The target is the SAV-6107-like HEPN domain-containing protein from Corynebacterium.

Target sequence: MTSQVISATTKFNHTADVSRARHQKLLDSAVLLVEQAREQFRTGEDVRAFELAYMAGLRLAGARVALSPVERKRRKPSSAWGQLALVDAEAERWAQRFQQFSGIRRDIDLGQAVEVSQLQVISLIKLVSEFLAEVSSVALVARSAA

Starting minibinder sequence: LPEGLTPEEYRAAKSLYKRFVRKAFEEGVEKGLELGERDKRKLSPLARRVFEAFLEEYRRWLRAQ

This is the structural model for those sequences.
Amino acid sequence: MTSQVISATTKFNHTADVSRARHQKLLDSAVLLVEQAREQFRTGEDVRAFELAYMAGLRLAGARVALSPVERKRRKPSSAWGQLALVDAEAERWAQRFQQFSGIRRDIDLGQAVEVSQLQVISLIKLVSEFLAEVSSVALVARSAA
Amino acid sequence: LPEGLTPEEYRAAKSLYKRFVRKAFEEGVEKGLELGERDKRKLSPLARRVFEAFLEEYRRWLRAQ
């Protein structure tokens, strides 16, 4: 029946469009957050810079997942790094690098009076900037394969 | 920490180090070092030793990048 064929094609295109829109929204958010993190670091707001850079990393993990089969899984880790680690071996390596910062983020979230090292902030800003470039590159390949 | 270092000396060394790191990140290591060399003269001898130890930590971190 032509309506079933049209409906199936429309549903497939709609799902791909939703995934691309979510990916782009998360990527755009990450770009802004990295810029804000750099500005906060410039003005001496080290804890806020760390928070913004870590949040950018979470957005990039989501953007990477959005274009992968992991996005559609019913049973998947609740954490962004856990979901990212399921995408492929390279994504797992990214997740592991970011997870080295999870202890610092937890301490900040618990409201502890933590003085975050400037070198830790710079390391995270550099890491998330590298990941931003990676996710942008993967988006180009994923569009080709879709 | 060196024996005899006062909390104020530690804070002065750390404050200069923080300004150095920020300057180096924003304007390049050379500009940061200019600031550090200029302003370390204002530190006591013990504070200066602490600042130099911080600089060595920075250099180790830089090599690991």

All structures and binding outcomes here are computed predictions, and none has been measured in the laboratory.

## Mutant 1

What does F25Y, in the binder's first helix, do to binding?

Prediction: F25Y is predicted to boost binding, and this mutant becomes the incumbent, the best design so far. F25 lies against the target's R38, F41 and I122, while Y25 keeps F41 and I122 and leaves R38. The ring still covers hydrophobic surface, and its new hydroxyl may suit the polar surroundings, although no hydrogen bond appears to confirm this.

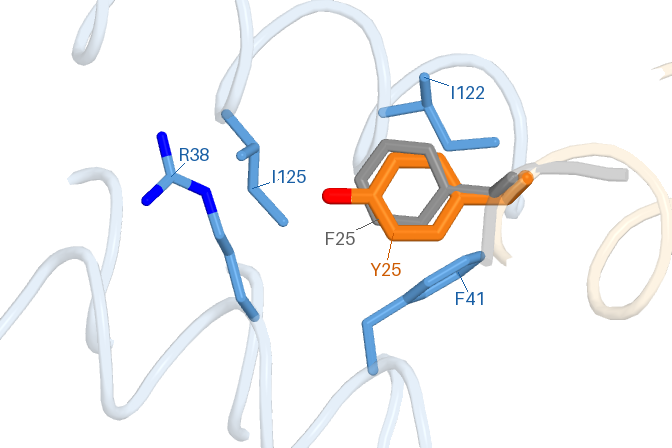
F25Y near target R38, F41, I122 and I125, with the old side chain in gray, the new one in orange and target residues in blue. Dashes in these pictures mark polar contacts in a single prediction; some don't hold up in repeat predictions, and the text doesn't count them.

## Mutant 2

How does Q65W, at the binder's C-terminus, fare?

Prediction: It is predicted to be very damaging, so Q65 stays. The glutamine only grazes the target's S123 and K126, and with tryptophan the binder can no longer be placed reliably on the target. A bulky, largely nonpolar ring may be a poor match for this polar edge.

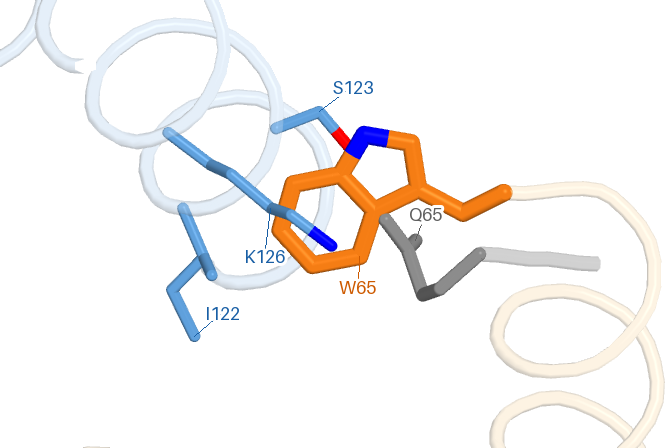
Q65W beside target I122, S123 and K126.

## Mutant 3

What happens when K14Y and R22T are made together in the first helix?

Prediction: The mutant is predicted to bind far more weakly and is set aside. In the incumbent, K14 forms a salt bridge with target E115, while R22 forms one with target D46, rests against F41 and hydrogen-bonds to its backbone. The mutant's binding position is uncertain. Losing positive charges opposite acidic residues is a plausible cause, but the substitutions cannot be judged separately.

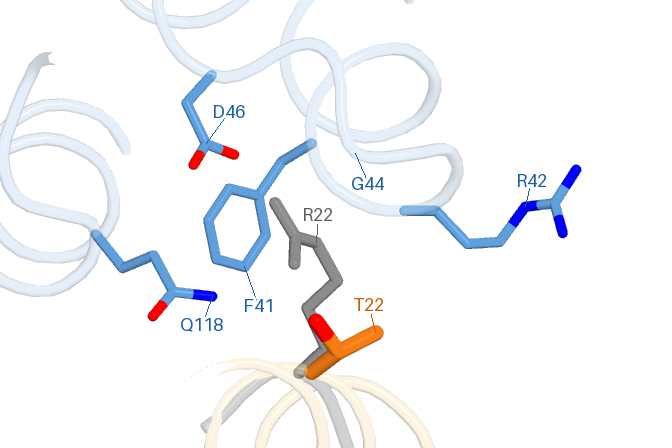
R22T, overlaid on the earlier design's pose, near target F41, R42, G44 and D46.

## Mutant 4

What is the effect of Y58A, in the binder's third helix?

Prediction: The predicted effect is strongly negative, and Y58 is kept. Its ring sits against the target's L119, whereas the alanine mutant has no dependable docking arrangement. A methyl group probably cannot cover that leucine, and removing the ring may also loosen the packing between the binder's helices.

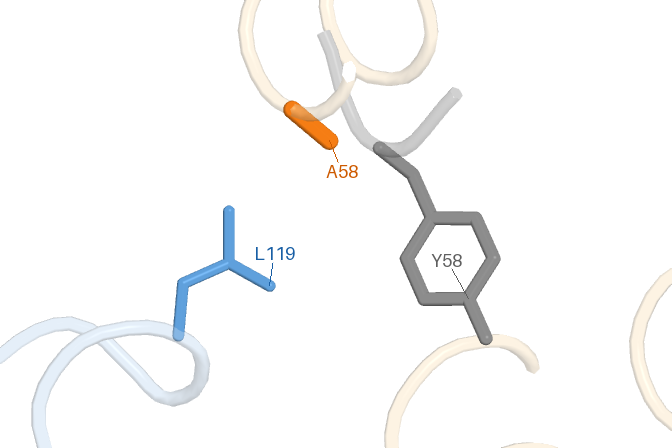
Y58A next to target L119.

## Mutant 5

Does A53R, also in the third helix, change binding?

Prediction: It is predicted to be tolerated, leaving binding about the same, and the incumbent stands. Neither alanine nor arginine makes lasting contact with the target here. The long, charged side chain presumably has room away from the interface, with no target partner to gain from.

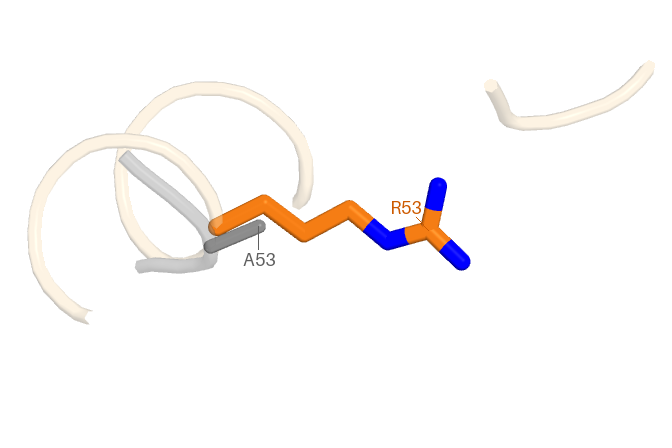
A53R, with no target residue close enough to be drawn.

## Mutant 6

How does the binder respond to Y25F with F54W?

Prediction: The pair is predicted to diminish binding and is not carried forward. F25 regains target R38 alongside F41 and I122, while binder position 54, in the third helix, stays off the target with either ring. Undoing the substitution of mutant 1 could explain the decline, though F54W may contribute.

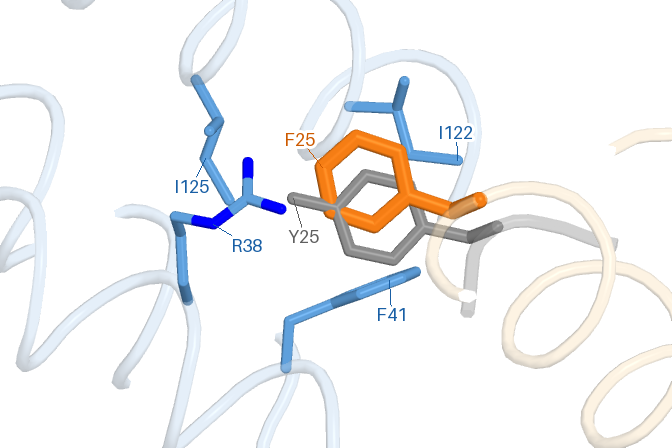
Y25F among target R38, F41, I122 and I125.

## Mutant 7

What follows from combining K18R and Y25V in the first helix?

Prediction: Binding is predicted to be much weaker, so the incumbent remains. K18 makes a salt bridge with target E115, lies along Q118 and has a backbone hydrogen bond with it, while Y25 covers target F41 and I122. No trustworthy complex emerges for the mutant. Arginine preserves the charge, whereas valine gives up the ring's reach, so Y25V is the likelier culprit, though neither is tested alone.

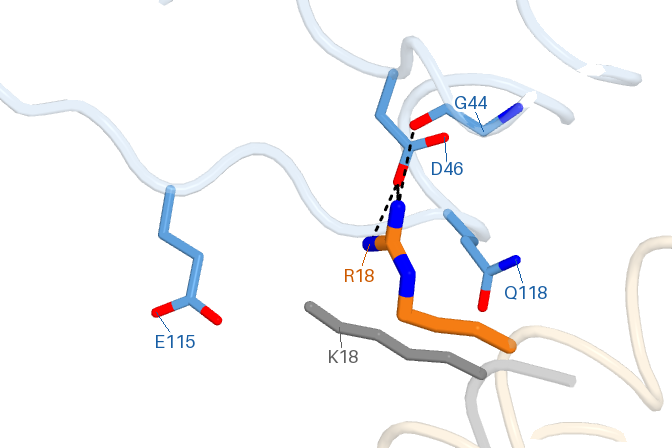
K18R near target G44, D46, E115 and Q118.

## Mutant 8

What if K18S is paired with R22T?

Prediction: This combination is predicted to be severely damaging and is dropped. The binder's K18 and R22 normally reach target E115 and D46, but the mutant's placement is too uncertain to assign contacts. Serine and threonine are short and neutral, so they cannot replace those salt bridges. They also favor helices less, which may add to the cost.

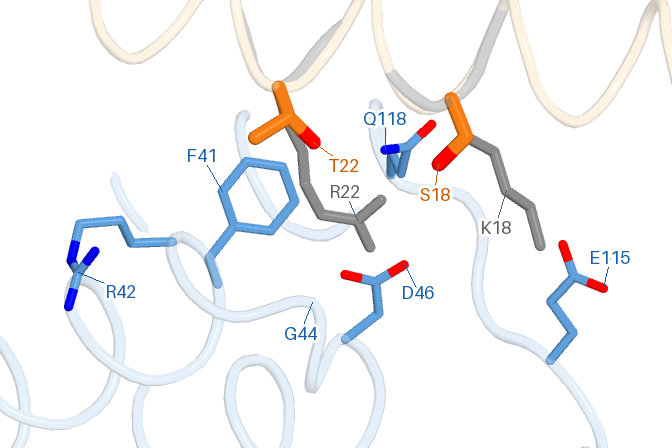
K18S and R22T, overlaid on the earlier design's pose, near target F41, D46, E115 and Q118.

## Mutant 9

How does Y25R perform on its own?

Prediction: It is predicted to diminish binding sharply, and Y25 stays. The tyrosine rests on target F41 and I122, but with arginine no convincing bound arrangement is found. This suggests that the patch needs an aromatic ring, and that a positive charge sits badly near the target's R38 and R42.

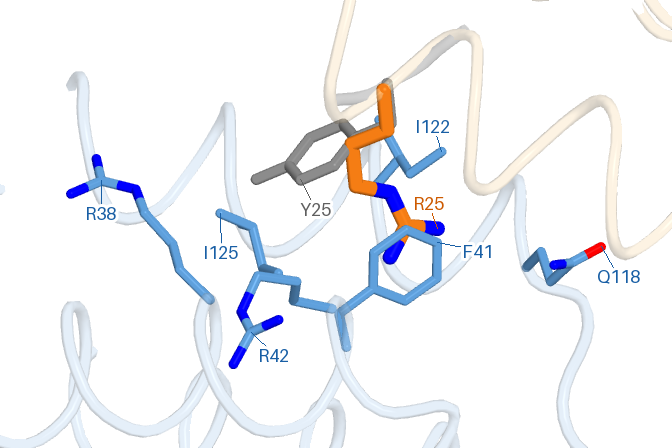
Y25R, overlaid on the earlier design's pose, near target R38, F41, R42 and I122.

## Mutant 10

What do E26V in the first helix and R49E in the third do together?

Prediction: The mutant is predicted to bind more tightly and becomes the incumbent, with both substitutions carried forward. E26 only brushes target R42, whereas V26 settles against it. Arginine has a nonpolar stretch below its charged tip, which may suit valine. Binder position 49 has no persistent target contact before or after, but an indirect benefit from R49E cannot be excluded.

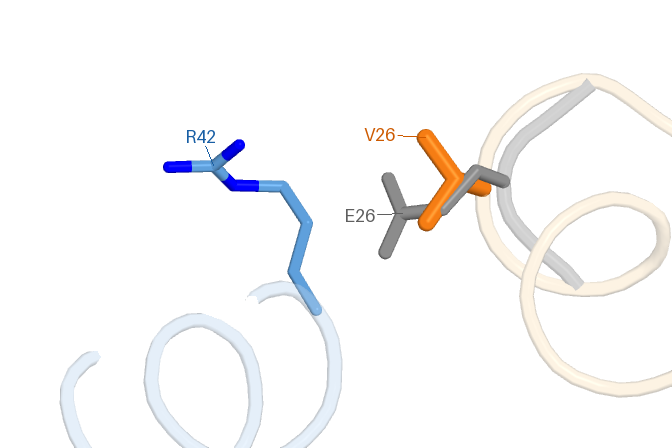
E26V beside target R42.

## Mutant 11

What comes of F20M with V26I, both in the first helix?

Prediction: The predicted effect is positive, and this mutant takes over as the incumbent. Like valine, I26 leans on target R42, while binder position 20 stays clear of the target with either side chain. Elsewhere, binder Y25 now also touches R42, and the salt bridge from binder K14 to target E115 reappears. The larger isoleucine may improve the fit around R42, but F20M could share the credit.

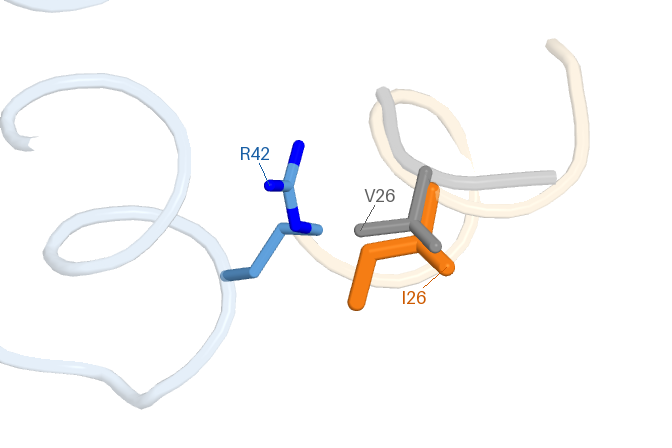
V26I beside target R42.

## Mutant 12

How does Y25F combined with I26V compare?

Prediction: The pair is predicted to bind more weakly, so Y25 and I26 are retained. V26 still meets target R42. F25 keeps target F41 and I122, and adds R38 and I125, but loses R42. Touching more residues need not improve predicted binding. The result agrees with the earlier preference for tyrosine, although the smaller valine may also matter.

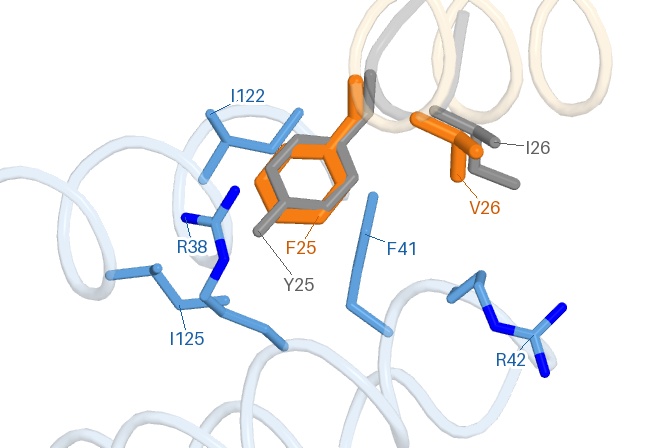
Y25F and I26V near target R38, F41, R42, I122 and I125.

## Mutant 13

What is the outcome of R22K with Y58W?

Prediction: The predicted effect is heavily negative, and neither substitution is kept. In the incumbent, R22 bridges to target D46, touches G44 and hydrogen-bonds to the F41 backbone, while Y58 lies against target L119. The mutant cannot be positioned with any certainty. Lysine keeps the charge but lacks arginine's broad hydrogen-bonding head, and tryptophan may be too large at 58. Either could be responsible.

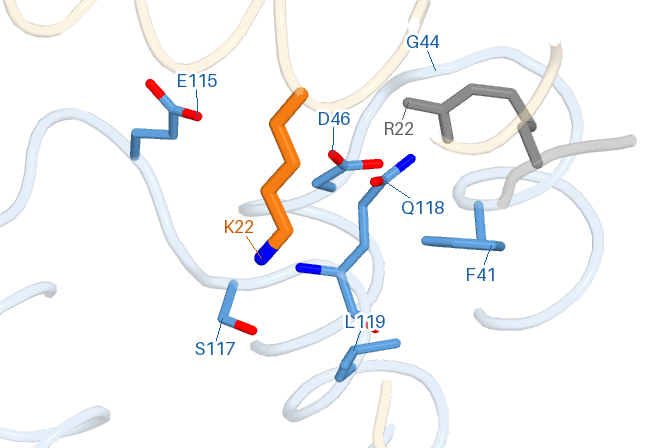
R22K, overlaid on the earlier design's pose, near target F41, G44, D46 and Q118.

## Mutant 14

What happens when Y25F accompanies Y58W?

Prediction: Together they are predicted to diminish binding greatly, and the incumbent holds. Y25 normally meets target F41, R42 and I122, and Y58 meets L119, but the mutant's docking is unresolved. Y25F came with milder losses in mutants 6 and 12, so suspicion falls on Y58W. Taken with Y58A, this suggests that position 58 needs a ring of about tyrosine's size.

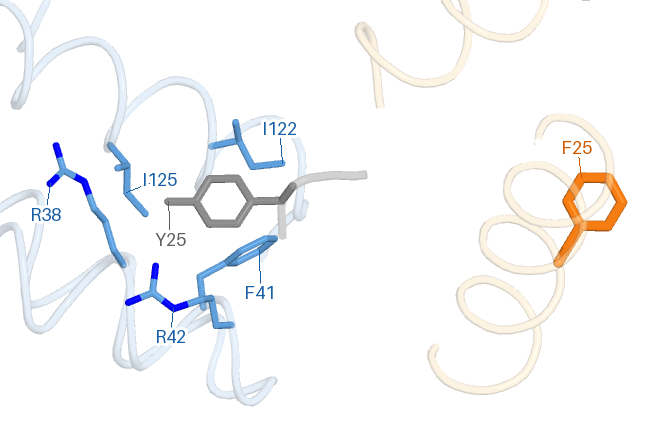
Y25F, overlaid on the earlier design's pose, near target R38, F41, R42 and I122.

## Mutant 15

What does V21L, in the first helix, do?

Prediction: It is predicted to be highly damaging, so V21 stays. Leucine touches the same target residues as valine, Q118 and L119, and binder E57 newly contacts L119. These contacts do not explain the loss. One possibility is that the longer side chain crowds a snug site and shifts the helices.

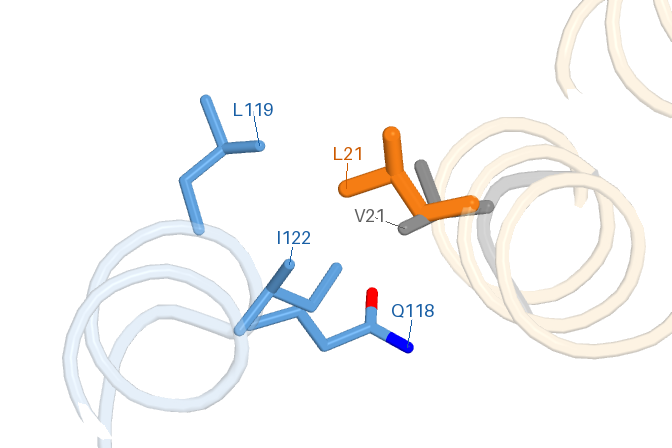
V21L near target Q118, L119 and I122.

## Mutant 16

How do K18E and R22Q fare together?

Prediction: The mutant is predicted to bind far more weakly and is not adopted. E18 keeps the backbone hydrogen bond and packing with target Q118 but loses the salt bridge to E115. Q22 touches target F41 and R42 and hydrogen-bonds to their backbone, yet gives up G44 and the salt bridge to D46. Binder Y25 also loses R42. Hydrogen bonds apparently do not make up for the missing charge pairs, and E18 may repel E115.

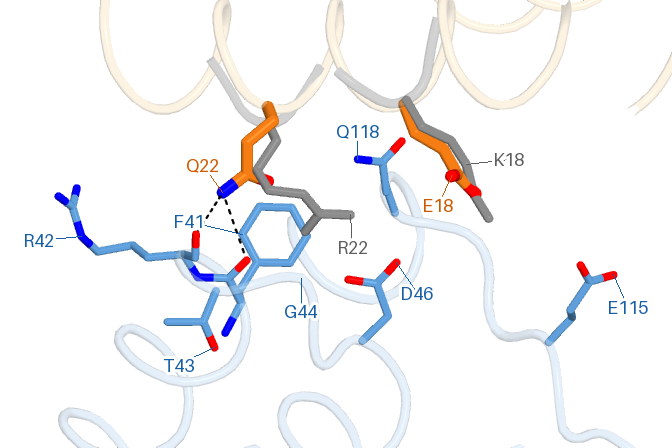
K18E and R22Q near target F41, R42, D46, E115 and Q118.

## Mutant 17

What is the effect of Q65L at the C-terminus?

Prediction: Q65L is predicted to diminish binding severely, and Q65 is retained. Glutamine skims target S123 and K126, while the leucine mutant has no well-defined place on the target. As with tryptophan, a hydrophobic side chain seems ill-suited here, though such light contacts do not account for so large a loss.

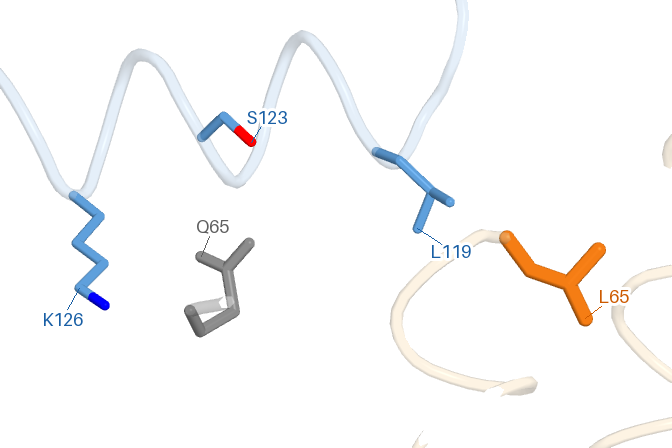
Q65L, overlaid on the earlier design's pose, near target L119, S123 and K126.

## The overall best design

Mutant 11 is the best design, differing from the start by F20M, F25Y, E26I and R49E. It is predicted to bind far more tightly than the starting binder, and its interface is modelled with confidence.

Final sequence: LPEGLTPEEYRAAKSLYKRMVRKAYIEGVEKGLELGERDKRKLSPLAREVFEAFLEEYRRWLRAQ

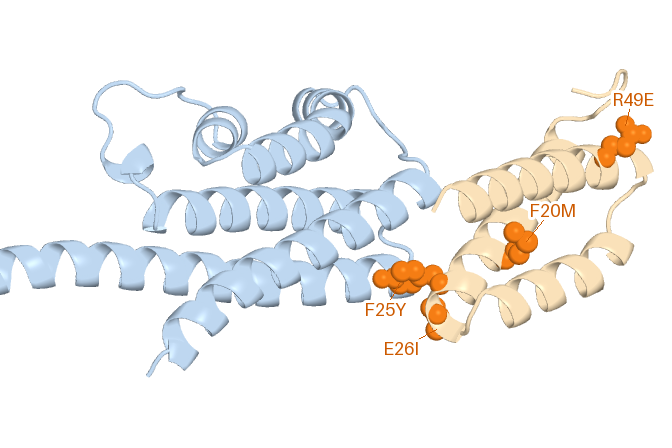
The final complex, with the target in pale blue, the binder in pale orange and side chains that differ from the start as orange spheres.

## What this target wants

The predictions favor closely fitted cover for the target's hydrophobic F41, L119 and I122. Binder position 25 does best with tyrosine, against F41, R42 and I122. Compact V21 suits Q118 and L119, and Y58 supplies a ring against L119. Binder W61, never varied, covers L119 and I122 and hydrogen-bonds to S123. At position 26, the favored designs set a branched hydrophobic side chain against target R42, with isoleucine in the best.

Beside this patch, the predictions favor positive charges, with binder K14 and K18 facing target E115, and binder R22 reaching target D46 and the F41 backbone. These residues were only changed in combinations, so their individual worth is uncertain.

The predictions argue against removing those charges, losing the ring at 25 or 58, lengthening V21 to leucine, placing leucine or tryptophan at 65, and probably enlarging Y58 to tryptophan. Away from the interface, position 53 is predicted to accept arginine with little consequence.